Mutating a minibinder against a flavodoxin-like protein

The target is a flavodoxin-like domain-containing protein from Thermoprotei, possibly just one domain of it.

Target sequence: MGRVRKIVLVTEQGHPLHNHFNKIANRLSKELNVELELKYGDYVFVTQYGDTDDLGLTWLPQMFAELEDGSVVKVLTQPNLTDMGYLDEEKDYKAALEALKPYIQ

Starting binder sequence: RAAGERRFNYRAFRRAQRPHFRATAEIRKERLLAAGVEDPEELERLMQELVDESEEQLAERYRPR

Modelled complex:
């Protein structure tokens, strides 16, 4: 298994979730001391590596990690909301870190 | 507290997601056409139905309480 080489966030600047995902990605990059790459509007990348619904359609933003062996794994593809309807930054950060645990040096 | 809270704007979110569903539906349509499958008009109709259904699944997940 490869180690995390960089965090990859596929997003759009005007998307209502961009700031939420970007904050988490920056936090992961800093805590893990790995590069952060932003890809804007890269639907081909997300269709290839990302989550889809059961109809095979996908969305942005989605966050990934590129491993040292060149493979790509999903890190955070859907936000969580609190019961009051606010984006839950801590829950999403923890979920992303859990997804990354097998690949952390 | 207002600092650190991230308000979820459901209407803006729905508006922003539909072009993404459409773009990824186009990728799937192109793959099917390249594979020699089907009438282009029927594929467009199918893709629009998938977009509408995906948008509805998303709405159900994130509908305000």
């Amino acid at each position: 298994m490869g180690r995390v080489r960089k965090i990859v966030l596929v997003t759009e600047q005007g998307h209502p979730l961009h700031n939420h995902f970007n904050k988490i990605a920056n936090r992961l990059s800093k805590e893990l001391n790995v590069e952060l790459e932003l890809k804007y509007g890269d639907y081909v990348f997300v269709t290839q590596y990302g989550d889809t619904d059961d109809l095979g359609l996908t969305w942005l933003p989605q966050m990934f990690a590129e491993l040292e062996d060149g493979s790509v794994v999903k890190v955070l593809t859907q936000p969580n909301l609190t019961d009051m309807g606010y984006l839950d930054e801590e829950k999403d950060y923890k979920a992303a870190l859990e997804a990354l645990k097998p690949y952390i040096q | 507290r207002a600092a650190g809270e991230r308000r979820f704007n459901y209407r803006a979110f729905r508006r922003a997601q539909r072009p993404h569903f459409r773009a990824t539906a186009e990728i799937r349509k192109e793959r099917l056409l390249a594979a020699g499958v089907e009438d282009p008009e029927e594929l467009e109709r199918l893709m629009q139905e998938l977009v509408d259904e995906s948008e509805e699944q998303l709405a159900e997940r994130y509908r305000p309480r």

All structures and outcomes here come from computational predictions, and none was measured in an experiment.

The first variant, R6D, was predicted to bind better than the starting design. In the binder's opening loop, R6 had only grazed target Y86 and L87, whereas D6 packed against Y86 and formed a backbone-to-backbone hydrogen bond with L87. The shorter, acidic side chain may have let the loop settle closer. This variant became the reference, the best design so far, on which the next was built.

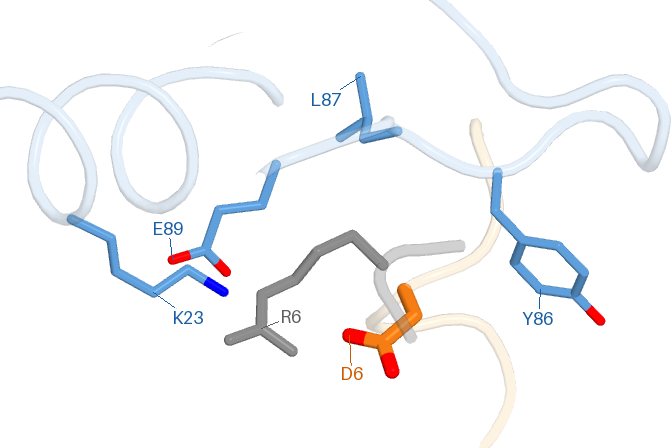
R6D near target K23, Y86, L87 and E89, with the old side chain gray, the new one orange and target residues blue. Each close-up shows one of several predicted models, with close polar atoms joined by dashes; the description keeps to bonds found in a majority of the models.

Q57E, in the binder's second helix, was predicted to bind worse. The neutral glutamine had lightly touched target D53 and L55. Glutamate put a negative charge near target D53 and D54, where it was probably repelled.

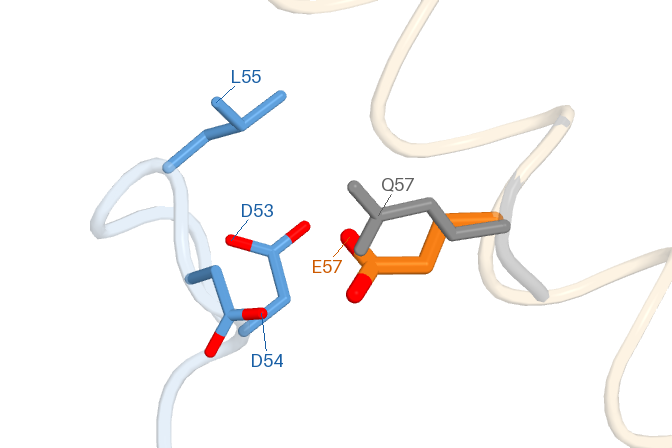
Q57E beside target D53, D54 and L55.

For F8R/Q17Y, predicted binding was far worse, and no reliable pose emerged. Loop residue F8 had rested on target L17, L81 and L87, a hydrophobic patch ill-suited to a charge. Q17, in the first helix, had hydrogen-bonded to target H15 and the L60 backbone. Either substitution could have been responsible.

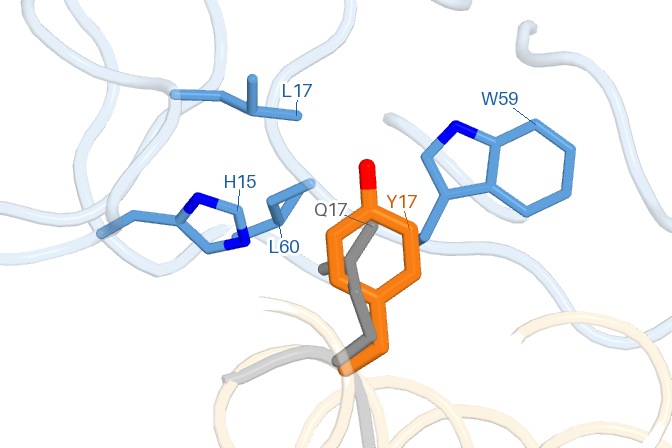
Q17Y with target H15, L17, W59 and L60.

A23K/R28S, both in the first helix, was also predicted to bind far worse, with its placement uncertain. A23 had packed on target Y43, and R28 had hydrogen-bonded to the target L55 backbone. Lysine may have crowded the tyrosine, or serine may have been too short to replace arginine.

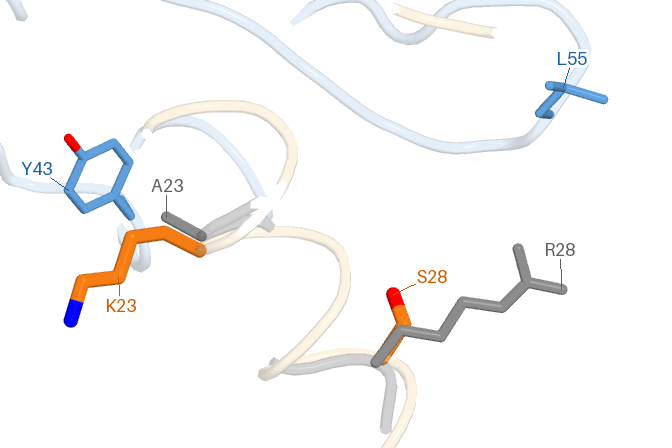
R28S and A23K with target Y43 and L55.

F8T alone gave much worse predicted binding and no dependable pose. A small, polar threonine presumably could not cover the three target leucines as the phenyl ring had.

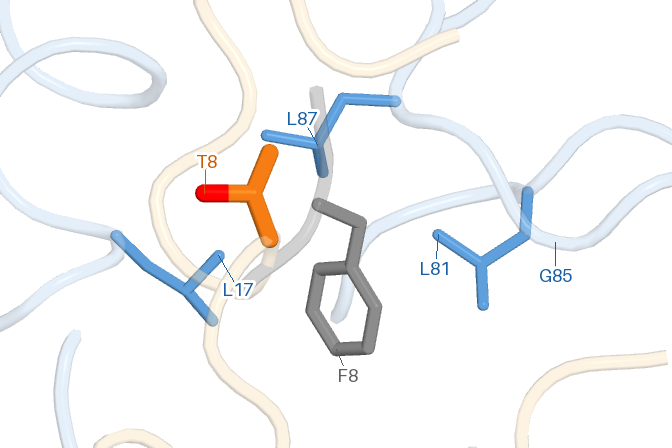
F8T among target L17, L81, G85 and L87.

H20A/I27L was predicted to bind about as well as the reference, which was retained. In the first helix, A20 still packed on target Y43 and W59 but lost the histidine's contacts with H15 and L60 and its hydrogen bond to Y43. L27 kept target V44 and lost Y43. The histidine's extra contacts thus seemed dispensable.

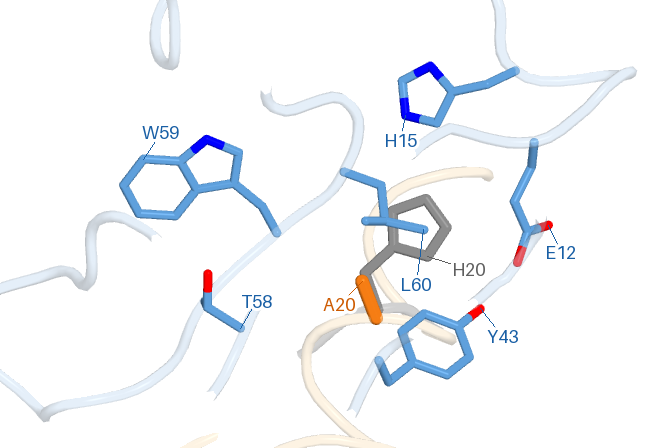
H20A with target E12, H15, Y43, T58, W59 and L60.

With L50E/R61V in the second helix, the binder was predicted to bind far worse and could not be placed with confidence. Glutamate introduced a charge where L50 had packed on target L55, while valine could not reproduce the hydrogen bond from R61 to target Q78. Their effects could not be separated.

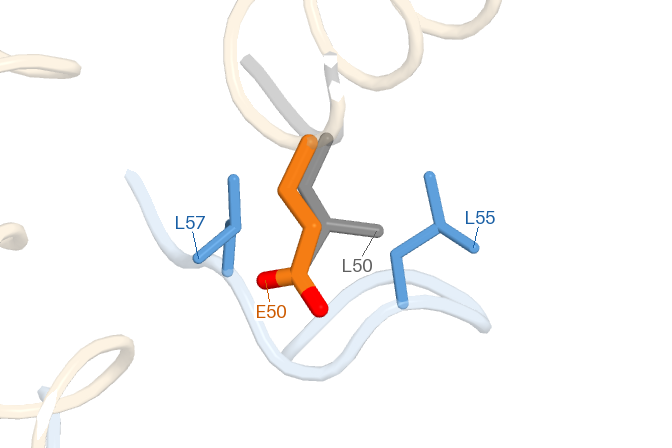
L50E near target L55 and L57, with the variant laid onto the earlier design's pose.

E5G/L50A was predicted to bind better and became the reference. Loop residue E5 had lacked a steady contact, and G5 only brushed target Y86 and L87. A50 still packed on target L55, so a methyl group apparently sufficed there. The target H15 hydrogen bond passed from binder Q17 to H20, but these small shifts did not clearly explain the gain.

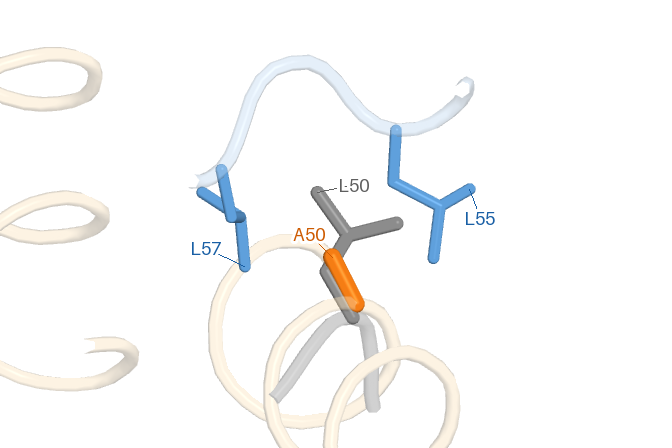
L50A beside target L55 and L57.

Predicted binding became far worse with F8N/Q17F/I27D, which had no trustworthy pose. Asparagine replaced the ring on the target's leucine patch, phenylalanine could not make the side-chain hydrogen bond to the target L60 backbone, and aspartate brought charge to target Y43 and V44. Any of these mismatches might have mattered.

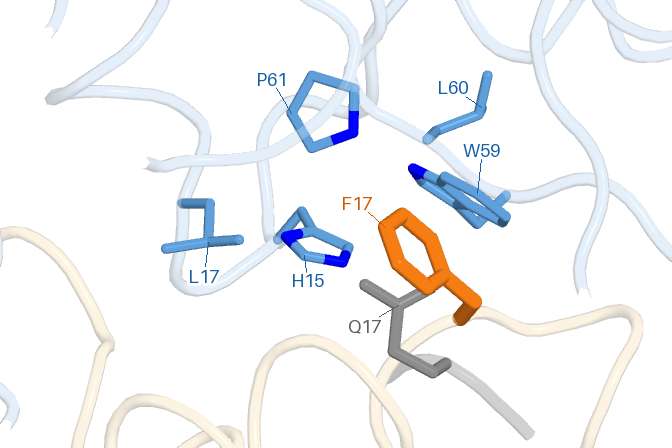
Q17F with target H15, L17, W59, L60 and P61.

R7V/F8L was predicted to bind much worse. V7 packed on target Y86 as arginine had, but L8 reached only target L17, losing L81 and L87. Despite some new contacts elsewhere, a salt bridge that binder D6 made with target K23 in the reference also disappeared. Hydrophobicity alone was probably insufficient at position 8, though R7V may have contributed.

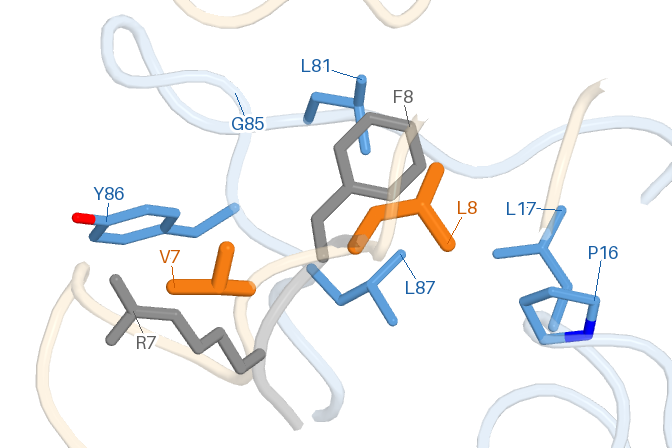
F8L and R7V with target P16, L17, L81, G85, Y86 and L87.

H20F/T24V, too, was predicted to bind far worse, leaving the pose unresolved. H20 had hydrogen-bonded to target H15 and Y43, and T24, a helical turn away, to the target T58 backbone. Both replacements roughly preserved shape but removed polar groups. Since H20A had been tolerated, the lost threonine hydroxyl or a poorly fitting phenyl ring seemed the likelier cause.

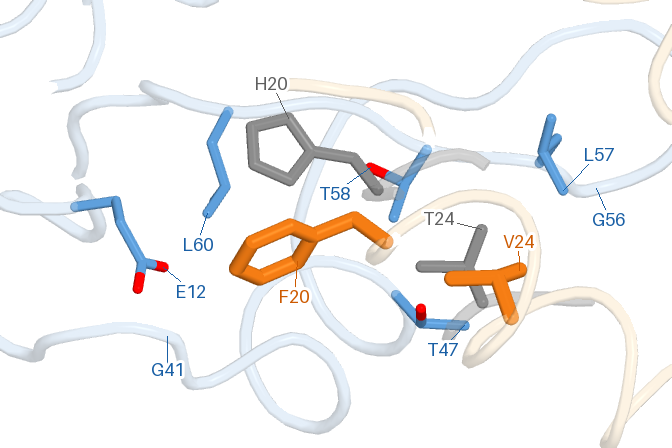
H20F and T24V with target E12, G41, T47, G56, L57, T58 and L60.

The single mutation A50F yielded far worse predicted binding and no convincing pose. Both leucine and alanine had packed on target L55 from this position, so the rigid aromatic ring was probably too bulky.

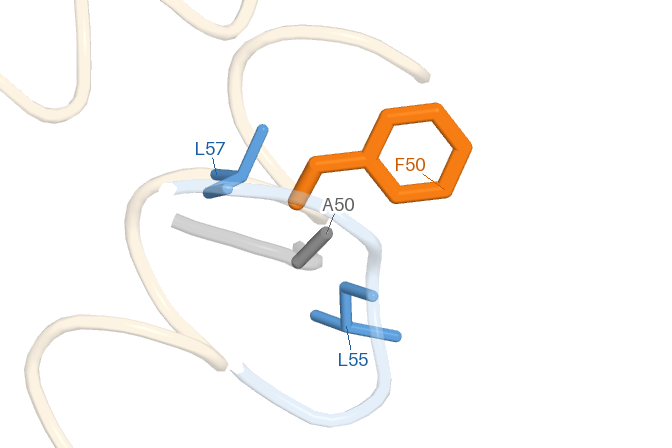
A50F next to target L55 and L57.

H20S/L58M was predicted to bind better and was carried forward as the reference. S20 kept only the packing on target Y43 and W59, much as alanine had. In the second helix, L58 had made no steady contact, but the longer, flexible M58 reached target W59. Binder Q17 also traded its bond to the target L60 backbone for one to H15. The methionine contact was a plausible source of the gain, although neither mutation was tested alone.

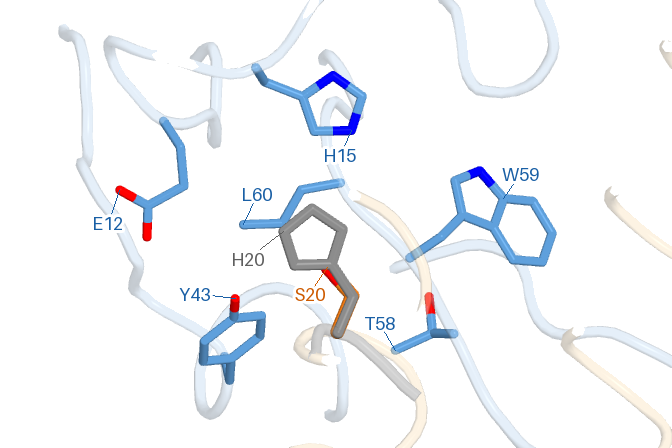
H20S with target E12, H15, Y43, T58, W59 and L60.

A3M/E53Q left predicted binding essentially unchanged and was not adopted. M3 lost the loop's alanine contact with target Y86, while Q53, in the second helix, packed on target L55 just as glutamate had. Neither that loop contact nor the charge appeared critical.

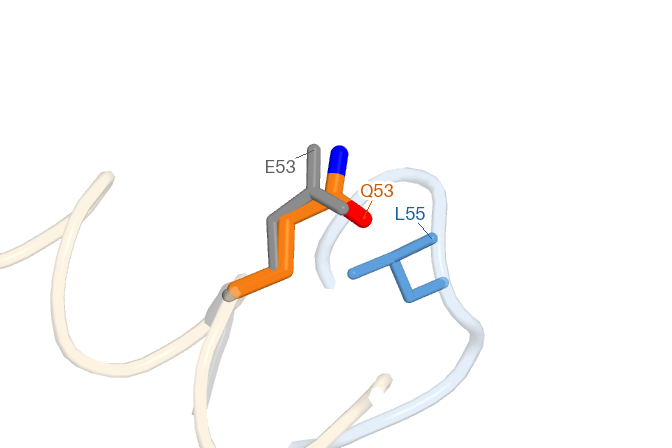
E53Q beside target L55.

I27L/S54A was predicted to bind worse. L27 retained target Y43 and V44, but A54, in the second helix, lost the serine's hydrogen bond to target D53 and barely reached L57. Binder F21 also lost target L57, and R28 lost target G56. As I27L had appeared in a neutral variant, the missing hydroxyl was the stronger suspect.

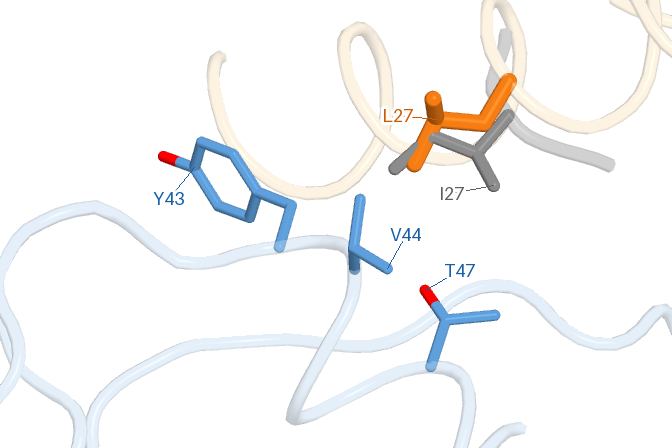
I27L with target Y43, V44 and T47.

For S20V/S54H, the prediction was far worse binding. V20 added packing on target L60, and H54 kept the bond to target D53 while reaching W59. However, binder F21 lost target T58 and W59, and T24 lost its hydrogen bond to the T58 backbone. The larger side chains may have displaced more valuable contacts than they made.

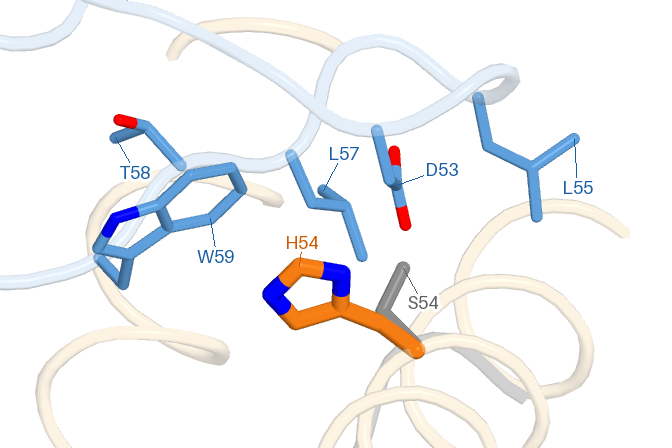
S54H with target D53, L55, L57, T58 and W59.

A12M/S20W/A50V was likewise predicted to bind much worse. In the first helix, M12 barely met target P16, on which alanine had packed. W20 touched target E12, G41, Y43 and L60 but lost W59, and V50 added target L57. All three mutations added bulk, which may have spoiled a close fit.

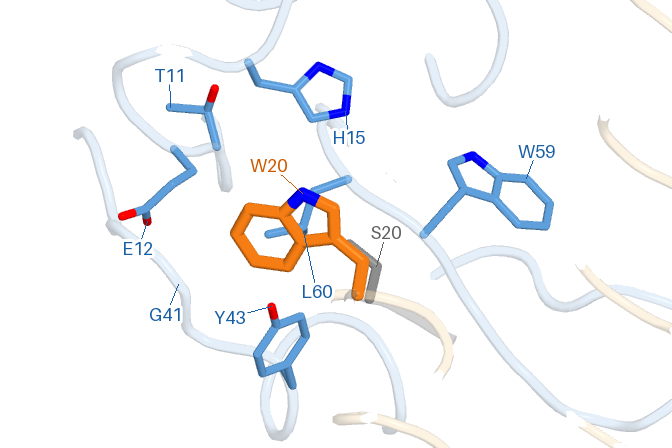
S20W with target T11, E12, H15, G41, Y43, W59 and L60.

P19K/Q57R/R61K was predicted to bind better and replaced the reference. Position 19 stayed at the edge of the interface, though removing proline may have steadied the first helix. K61 preserved the hydrogen bond to target Q78. Where Q57 had only skimmed target D54, R57 formed a salt bridge with it and packed on L55. Given the result for Q57E, complementary charge was a likely contributor, but it was not isolated.

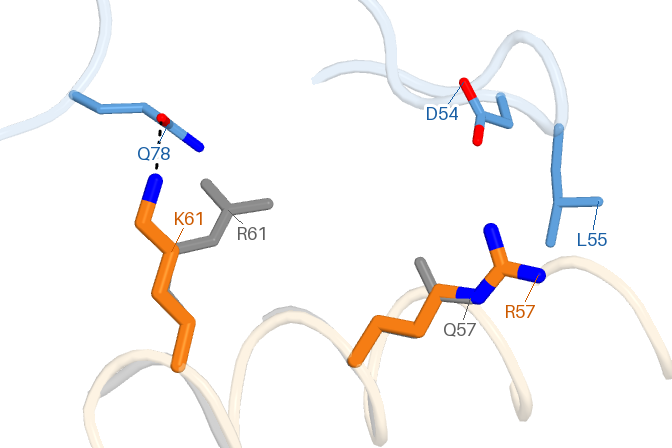
Q57R and R61K with target D54, L55 and Q78.

That variant was the best overall, carrying E5G/R6D/P19K/H20S/L50A/Q57R/L58M/R61K. It was predicted to bind far better than the starting design, with a confidently modelled interface.

Final binder sequence: RAAGGDRFNYRAFRRAQRKSFRATAEIRKERLLAAGVEDPEELERLMQEAVDESEERMAEKYRPR

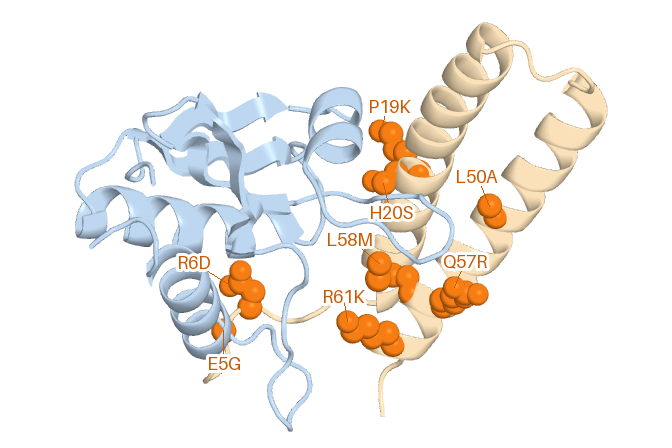
The final complex, with the target pale blue, the binder pale orange and side chains that differ from the start shown as orange spheres.

In the binder's opening loop, the predictions favored phenylalanine at position 8, covering target L17, L81 and L87, and aspartate at 6, near target K23. Along the first helix, the best design used F21 against target L57, T58 and W59, and I27 against Y43 and V44. It kept Q17 and T24 for hydrogen bonds to the target backbone, with small residues at 12, 20 and 23.

In the second helix, the predictions favored alanine at 50 against target L55, serine at 54 for target D53, arginine at 57 for target D54 and methionine at 58 against target W59. Lysine or arginine at 61 bonded to target Q78, and the unmutated Y62 packed on target P79 and L81. Many of these preferences rested on combined mutations. The clearest things to avoid were a small polar residue at 8, an aromatic ring at 50 and a negative charge at 57. More tentatively, the predictions disfavored hydrophobic residues larger than alanine at 20 and the loss of the hydroxyls at 24 and 54.